Nanobody replacements against reactive intermediate/imine deaminase

A phenylalanine on a helix is the lone aromatic residue at this site on the target, reactive intermediate/imine deaminase. Around it lie valines and many charged or polar side chains.

Target sequence: MKKAVIRTEKGFLSPSPLSQAVRAGGLIFISGQVPVDSKTRQVVSEEFAVQTRFVLESLKGIMDAAGGSLSQIVKTTVFLTDMSRFEEMNQIYREYFPEEPPARTCIGVKELPRKSQVEMEAIALE

Starting nanobody: QVQLQESGGGLVQAGGSLRVSCAASGRTIDDYTMAWFRQAPGKEREFLAAMIWPRVPVYGDSVRGRFTISRDYAKNSVDLQLDGLRPEDTAVYYCAAYEGGREKRAAEDYDYWGQGTQVTVSS

Predicted structure:
């Protein structure tokens, strides 16, 4: 079984030993997207809502580069550093998954890279 | 190098709406964080909105909920829809850009500027 790497400047480009996304076995596996500018390596904003939109736009950018769309995402995992933000995250998230949303896990974590407030990974169909 | 040209300014009555547009040439708008500022007579340039590269809008507090920033790929432009206009919104509206993806609200952080378009709101 063969894997293929997907890479786009429309998603987070990490210097770490990982692929931004990998196509394998009829699926696309998307690494955790953080609200961090790839060039400056700083969070794009202190505002939670801006960070959340940035992460969701990064998932969209990666799906676009794969030749697909957000509707092909079947699972997301959402990491929050502050679970009191859960409903604020939901309001923004709904704009990107308005119909038949993917399966989802959302968990609270101690911290995320670069003091990010939110991170999302995803699995999609080809 | 990107070159920016604003358009769409004019005279409008209070409560009205107007759309200003920033056409980019030389480079695609996807290479930049694009922002709108305004400057009233005797005042400093005020941040209104930005489209953080590639597609995340950010708004200044004074205009949140009234102004909407958007992109038009066909025209290679970033537009600002101005709704619920008030006489205090009277200003020259400027488009600005820099290459990067961090939210920036200070005028000195932007490298490229248009010449501005006048918006005048009558009472």
């Amino acid at each position: 079984m063969k894997k293929a790497v997907i890479r786009t400047e429309k998603g987070f480009l990490s210097p770490s030993p990982l692929s931004q996304a990998v196509r394998a076995g009829g699926l696309i596996f998307i690494s955790g997207q953080v609200p961090v500018d790839s060039k400056t390596r700083q969070v794009v904003s202190e505002e939670f809502a801006v960070q959340t939109r940035f992460v969701l736009e990064s998932l969209k950018g990666i799906m676009d580069a794969a030749g697909g769309s957000l509707s092909q995402i079947v699972k997301t995992t959402v990491f929050l550093t502050d679970m009191s933000r859960f409903e604020e995250m939901n309001q923004i998230y709904r704009e990107y998954f308005p119909e038949e949303p993917p399966a989802r896990t959302c968990i609270g974590v101690k911290e995320l890279p670069r003091k990010s407030q939110v991170e999302m990974e995803a699995i999609a169909l080809e | 190098q990107v070159q920016l040209q604003e358009s769409g300014g004019g005279l409008v009555q209070a409560g009205g709406s107007l759309r200003v547009s920033c056409a980019a040439s030389g480079r695609t708008i996807d290479d930049y964080t694009m922002a709108w500022f305004r400057q009233a007579p005797g005042k400093e340039r005020e941040f209104l909105a930005a489209m953080i590269w590639p597609r995340v809008p950010v708004y200044g507090d004074s205009v949140r909920g009234r102004f909407t920033i958007s992109r038009d790929y066909a025209k290679n432009s970033v537009d600002l829809q101005l709704d619920g206009l008030r006489p205090e919104d009277t200003a020259v509206y400027y488009c600005a850009a820099y290459e990067g993806g961090r939210e920036k609200r200070a005028a000195e952080d932007y490298d490229y500027w248009g010449q501005g378009t006048q918006v005048t709101v009558s009472s």

Every structure here is computed, and each change in binding reflects how a model judges the predicted interface, not a measurement. Numbering runs sequentially along each chain rather than by an antibody scheme. The starting nanobody, which the model cannot place reliably on the target, is the first working design.

1. What's the binding verdict on P57N, R102P and R105K? Prediction: Unfavorable, with weaker binding. With one replacement in the binder's CDR2 loop and two in CDR3, the mutant still has no dependable placement, so no contacts explain the decline. The starting sequence stays.

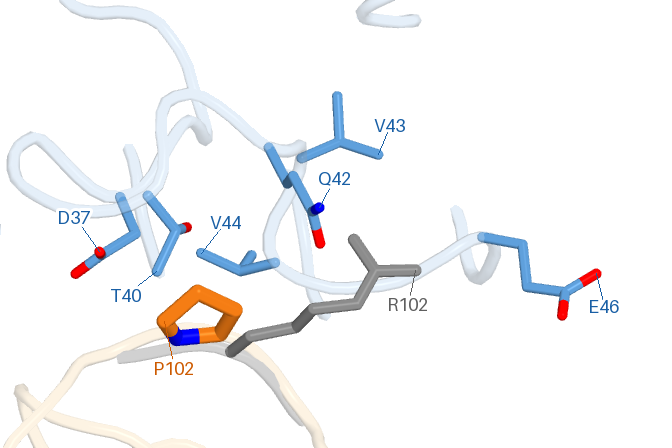
R102P near target D37, Q42 and V44, with the old side chain gray, the new one orange and target residues blue. Only one of the repeated predictions is pictured each time, with dashes for its possible hydrogen bonds; the text goes by what most predictions agree on, which may be fewer bonds.

2. Should I expect R55N, R102V and E103I to leave binding intact, or change it? Prediction: Change it, for the better. A defined interface appears. In CDR3, V102 rests against target Q42 and V44, while I103 meets target S45 and forms a backbone-to-backbone hydrogen bond with target V44. In CDR2, N55 grazes target E57. Uncharged side chains may help CDR3 lie along the target loop, though no single replacement can be credited. All three are kept.

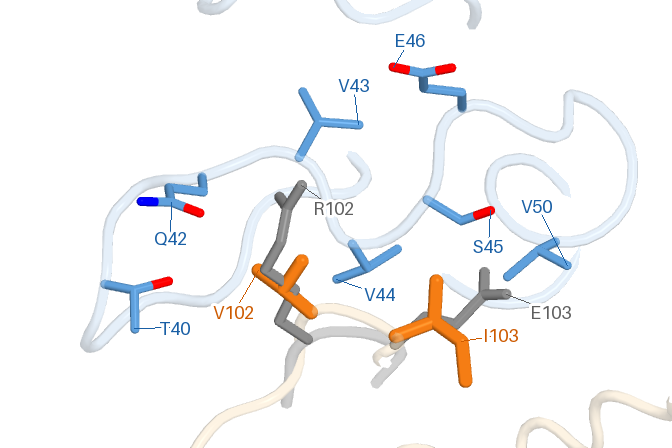
R102V and E103I beside target Q42, V44 and S45.

3. True or false: N55D makes the nanobody a weaker binder? Prediction: True, it becomes much weaker. Binder N55 sits just within reach of target E57, and with aspartate there the model no longer settles on a placement. The two side chains are similar in shape, so repulsion between negative charges is a likely cause. N55 stays.

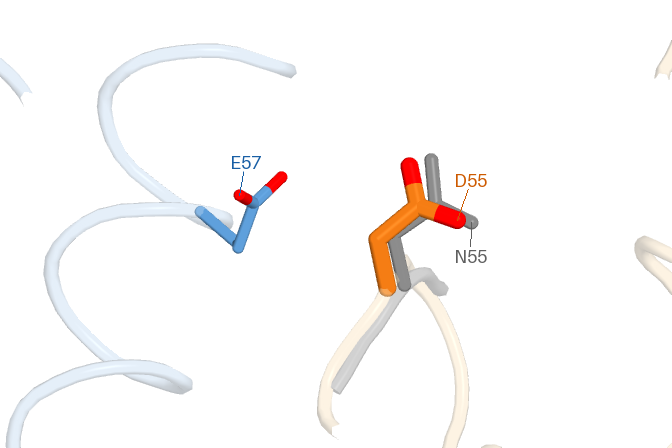
N55D beside target E57.

4. Which better describes the W53F and V102F mutant: a stronger binder than the working design, or a weaker one? Prediction: A weaker one. Beforehand, CDR2's W53 lies against target E9 and K10, and binder V102 against target Q42 and V44. One side chain shrinks and the other grows, but the complex becomes too uncertain to show which matters. Neither is kept.

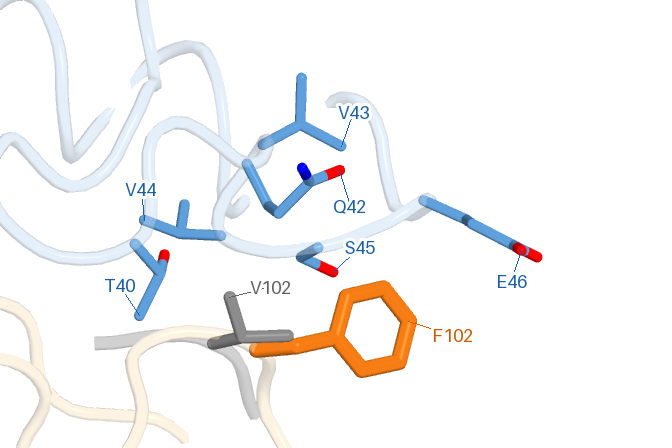
V102F near target Q42, V44 and S45.

5. Does the nanobody bind the target better with G101N? Prediction: Yes, much better. Glycine in CDR3 offers only a backbone hydrogen bond to target D37. Asparagine also hydrogen-bonds to that residue and nestles against both it and target F54, while binder V56 gains contact with target V50. Reaching the aromatic ring while retaining a hydrogen bond probably accounts for the gain. G101N joins the working design.

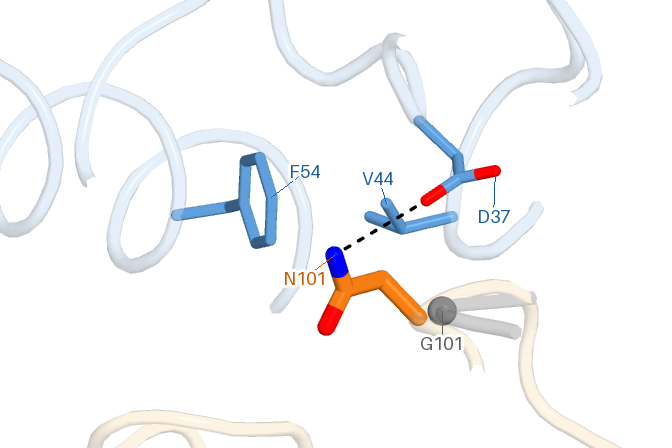
G101N among target D37, V44 and F54.

6. Do D31E and N101L raise, lower or preserve binding? Prediction: They raise it. In CDR1, E31 keeps the salt bridge to target K39, although it approaches the like charge of target E9. Binder L101 still contacts target D37 and F54, hydrogen-bonding to the aspartate through its backbone. Binder W53 and P57 gain contacts with target E9 and R53, respectively. Leucine plausibly suits the nonpolar ring better than an amide does, but its effect is not isolated. Both replacements carry forward.

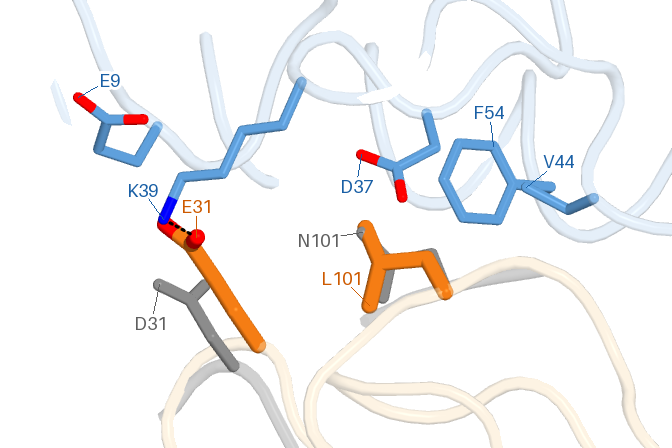
N101L and D31E with target E9, D37, K39 and F54.

7. What's the binding verdict on I52V and V56T? Prediction: Unfavorable, with far weaker binding. In CDR2, V52 retains isoleucine's contact with target F54 and adds target V50. Binder V56 spans target V50, R53, F54 and E57, whereas threonine keeps only V50. Binder W53 shifts toward that helix, and binder E31 loses its salt bridge. A hydroxyl may be poorly suited to this partly nonpolar face. Both replacements are dropped.

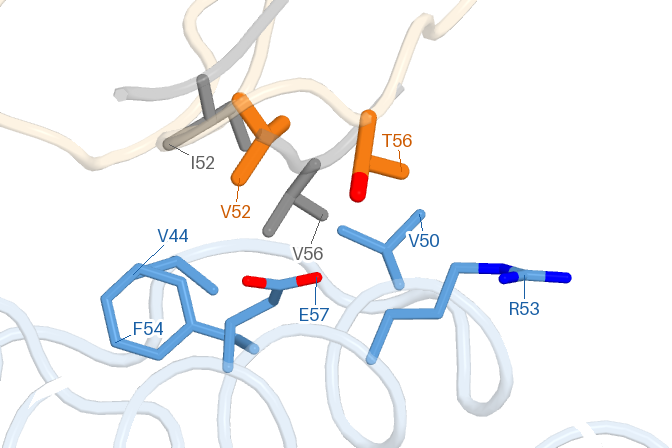
V56T and I52V facing target V50, R53, F54 and E57.

8. Should I expect N55L and P57G to leave binding intact, or change it? Prediction: Change it, greatly for the worse. Leucine only skims target E57, as asparagine does, but glycine gives up proline's contact with target R53. Binder V56 also parts from target E57. Exchanging rigid proline for flexible glycine may loosen CDR2, though leucine could contribute too. The working design stands.

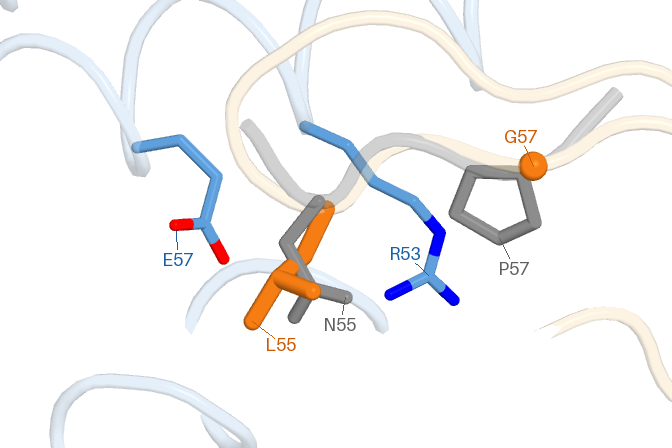
P57G and N55L beside target R53 and E57.

9. True or false: N55P, V102I and R105H together weaken binding? Prediction: True, and by a wide margin. In the working design, N55 brushes target E57, V102 touches target Q42, and R105 forms a salt bridge with target E47. The mutant cannot be positioned with confidence. Mostly neutral histidine would be a poor partner for glutamate, and proline may distort CDR2, but their effects cannot be separated. None is retained.

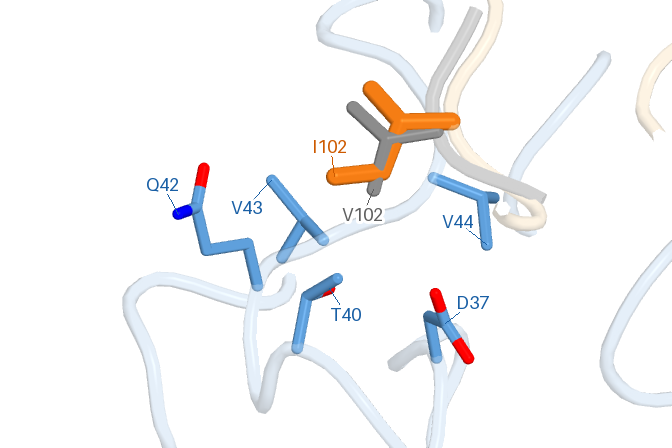
V102I near target T40, Q42 and V44.

10. Is the V56L and L101F mutant a stronger binder than the working design, or a weaker one? Prediction: A far weaker one. Binder V56 and L101 both meet target F54, from CDR2 and CDR3 respectively. Enlarging both leaves no reliable arrangement of the complex, which suggests that room around the ring is limited even for hydrophobic groups. Valine and leucine remain.

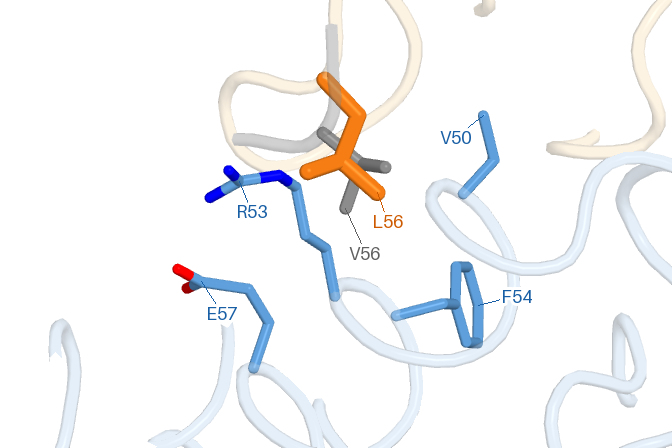
V56L facing target V50, R53, F54 and E57.

11. Does the nanobody bind better with E31D, P54Y and G100D? Prediction: No, worse. Binder D31 loses the salt bridge to target K39, and binder Y54 trades proline's faint touch on target E57 for contact with target K10. In CDR3, D100 reaches target T40 but puts a negative charge near target D37, which glycine merely grazes. The electrostatic costs may outweigh the added packing. All three are set aside.

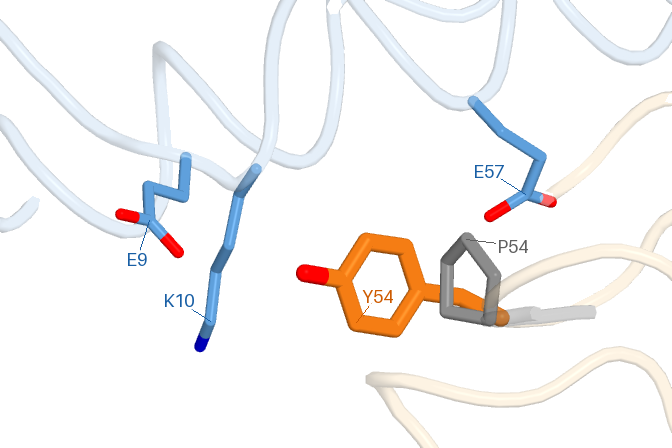
P54Y near target E9, K10 and E57.

12. Does V102F alone raise, lower or preserve binding? Prediction: It lowers it sharply. Valine sits against target Q42, while phenylalanine lies along target V44, S45 and E46 instead. Elsewhere, binder E31 loses its salt bridge with target K39, and binder W53 leaves target E9. The bulky ring seems to shift the nanobody at the expense of its other loops. V102 stays.

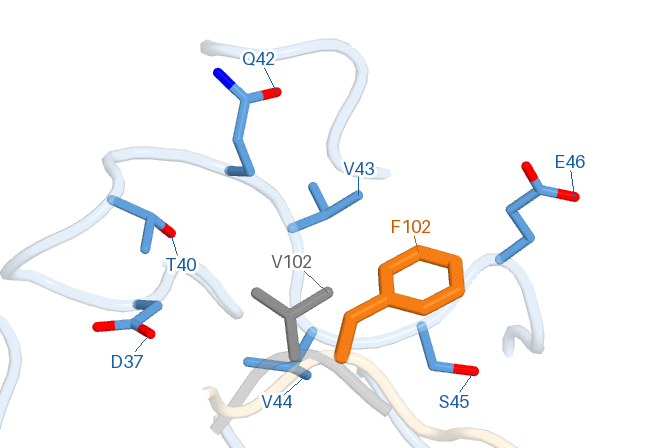
V102F with target Q42, V44, S45 and E46.

13. What's the binding verdict on I52F and P57N? Prediction: Unfavorable, with weaker binding. Binder F52 keeps contact with target F54 and adds target V44, but N57 lacks proline's hold on target R53. Binder V56 loses target F54, and binder W53 moves from target E9 and K10 to the helix. A new hydrogen bond from binder N55 to target E57 apparently cannot offset this rearrangement of CDR2. Neither replacement is adopted.

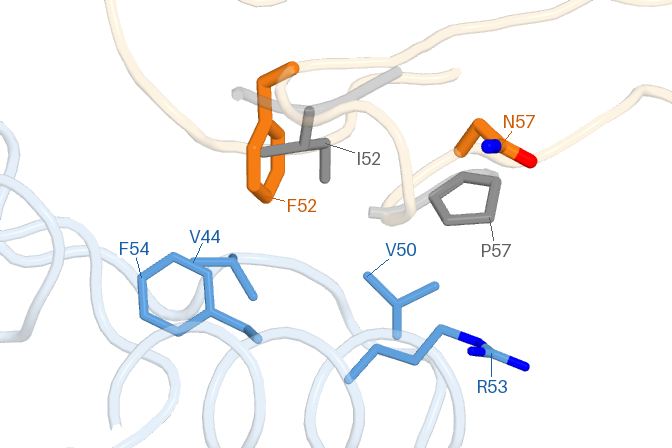
I52F and P57N near target V44, V50, R53 and F54.

14. Should I expect V56Q and I103M to leave binding intact, or change it? Prediction: Change it, much for the worse. Methionine preserves isoleucine's backbone bond to target V44 and its contact with target S45. Glutamine hydrogen-bonds to the backbone of target V50 but gives up valine's contacts with target F54 and E57. Binder I52 also loses target F54, and binder E31 its salt bridge. The contacts point toward the longer, polar glutamine, without proving it responsible. Both are discarded.

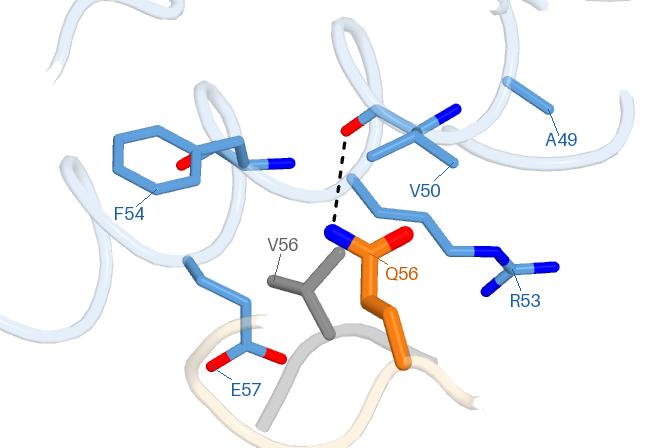
V56Q facing target V50, R53, F54 and E57.

15. True or false: I52T, V58Y and L101I make the nanobody a weaker binder? Prediction: True, far weaker. Binder T52 loses contact with target F54. Binder Y58 keeps target V50 and reaches target E47, whose salt bridge with binder R105 disappears. Binder I101 still meets target D37 and F54 and adds target V44, but lacks leucine's backbone hydrogen bond. Any of these losses could matter, and the working design is unchanged.

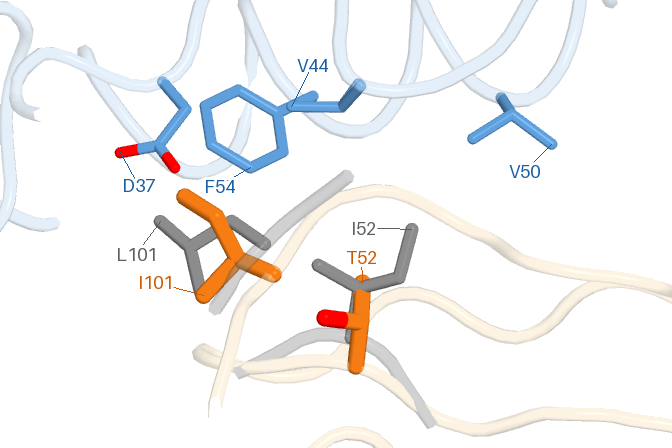
L101I and I52T among target D37, V44, V50 and F54.

The best design overall is mutant 6, which carries D31E, R55N, G101L, R102V and E103I. It has a confidently modelled interface and is predicted to bind far better than the start.

Final sequence: QVQLQESGGGLVQAGGSLRVSCAASGRTIDEYTMAWFRQAPGKEREFLAAMIWPNVPVYGDSVRGRFTISRDYAKNSVDLQLDGLRPEDTAVYYCAAYEGLVIKRAAEDYDYWGQGTQVTVSS

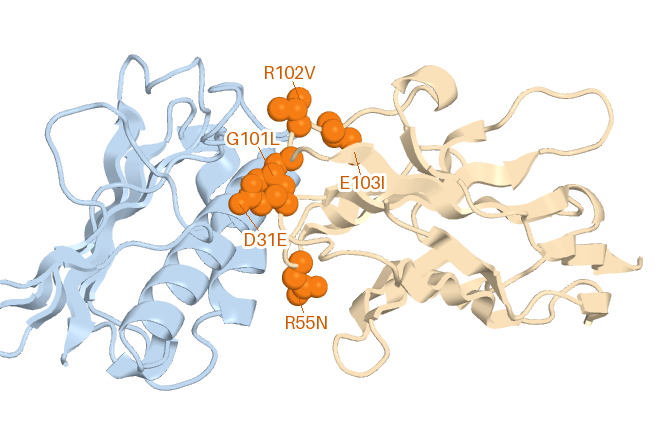
The final complex, with the target pale blue, the binder pale orange and side chains that differ from the start as orange spheres.

What does this target want from a binder? The predictions favor medium-sized hydrophobic side chains around target F54, supplied by binder I52, V56 and L101, with a hydrogen bond from position 101 to target D37. Binder P57 and V58 extend the cover over target R53 and V50, and binder W53 meets target E9 and K10.

Along the target loop, they favor a compact valine at binder position 102 and an isoleucine at 103 whose backbone pairs with target V44. Salt bridges complete the interface, from binder E31 to target K39 and from binder R105 and framework R64 to target E47.

The clearest things to avoid are aspartate at binder position 55 and phenylalanine at 102, each predicted to be very costly alone. Combined replacements also argue, less directly, against polar or larger residues at 56, losing proline at 57, and an acid at 100. Several mutants gain contacts yet are predicted to bind worse, so each new contact needs weighing against those it displaces.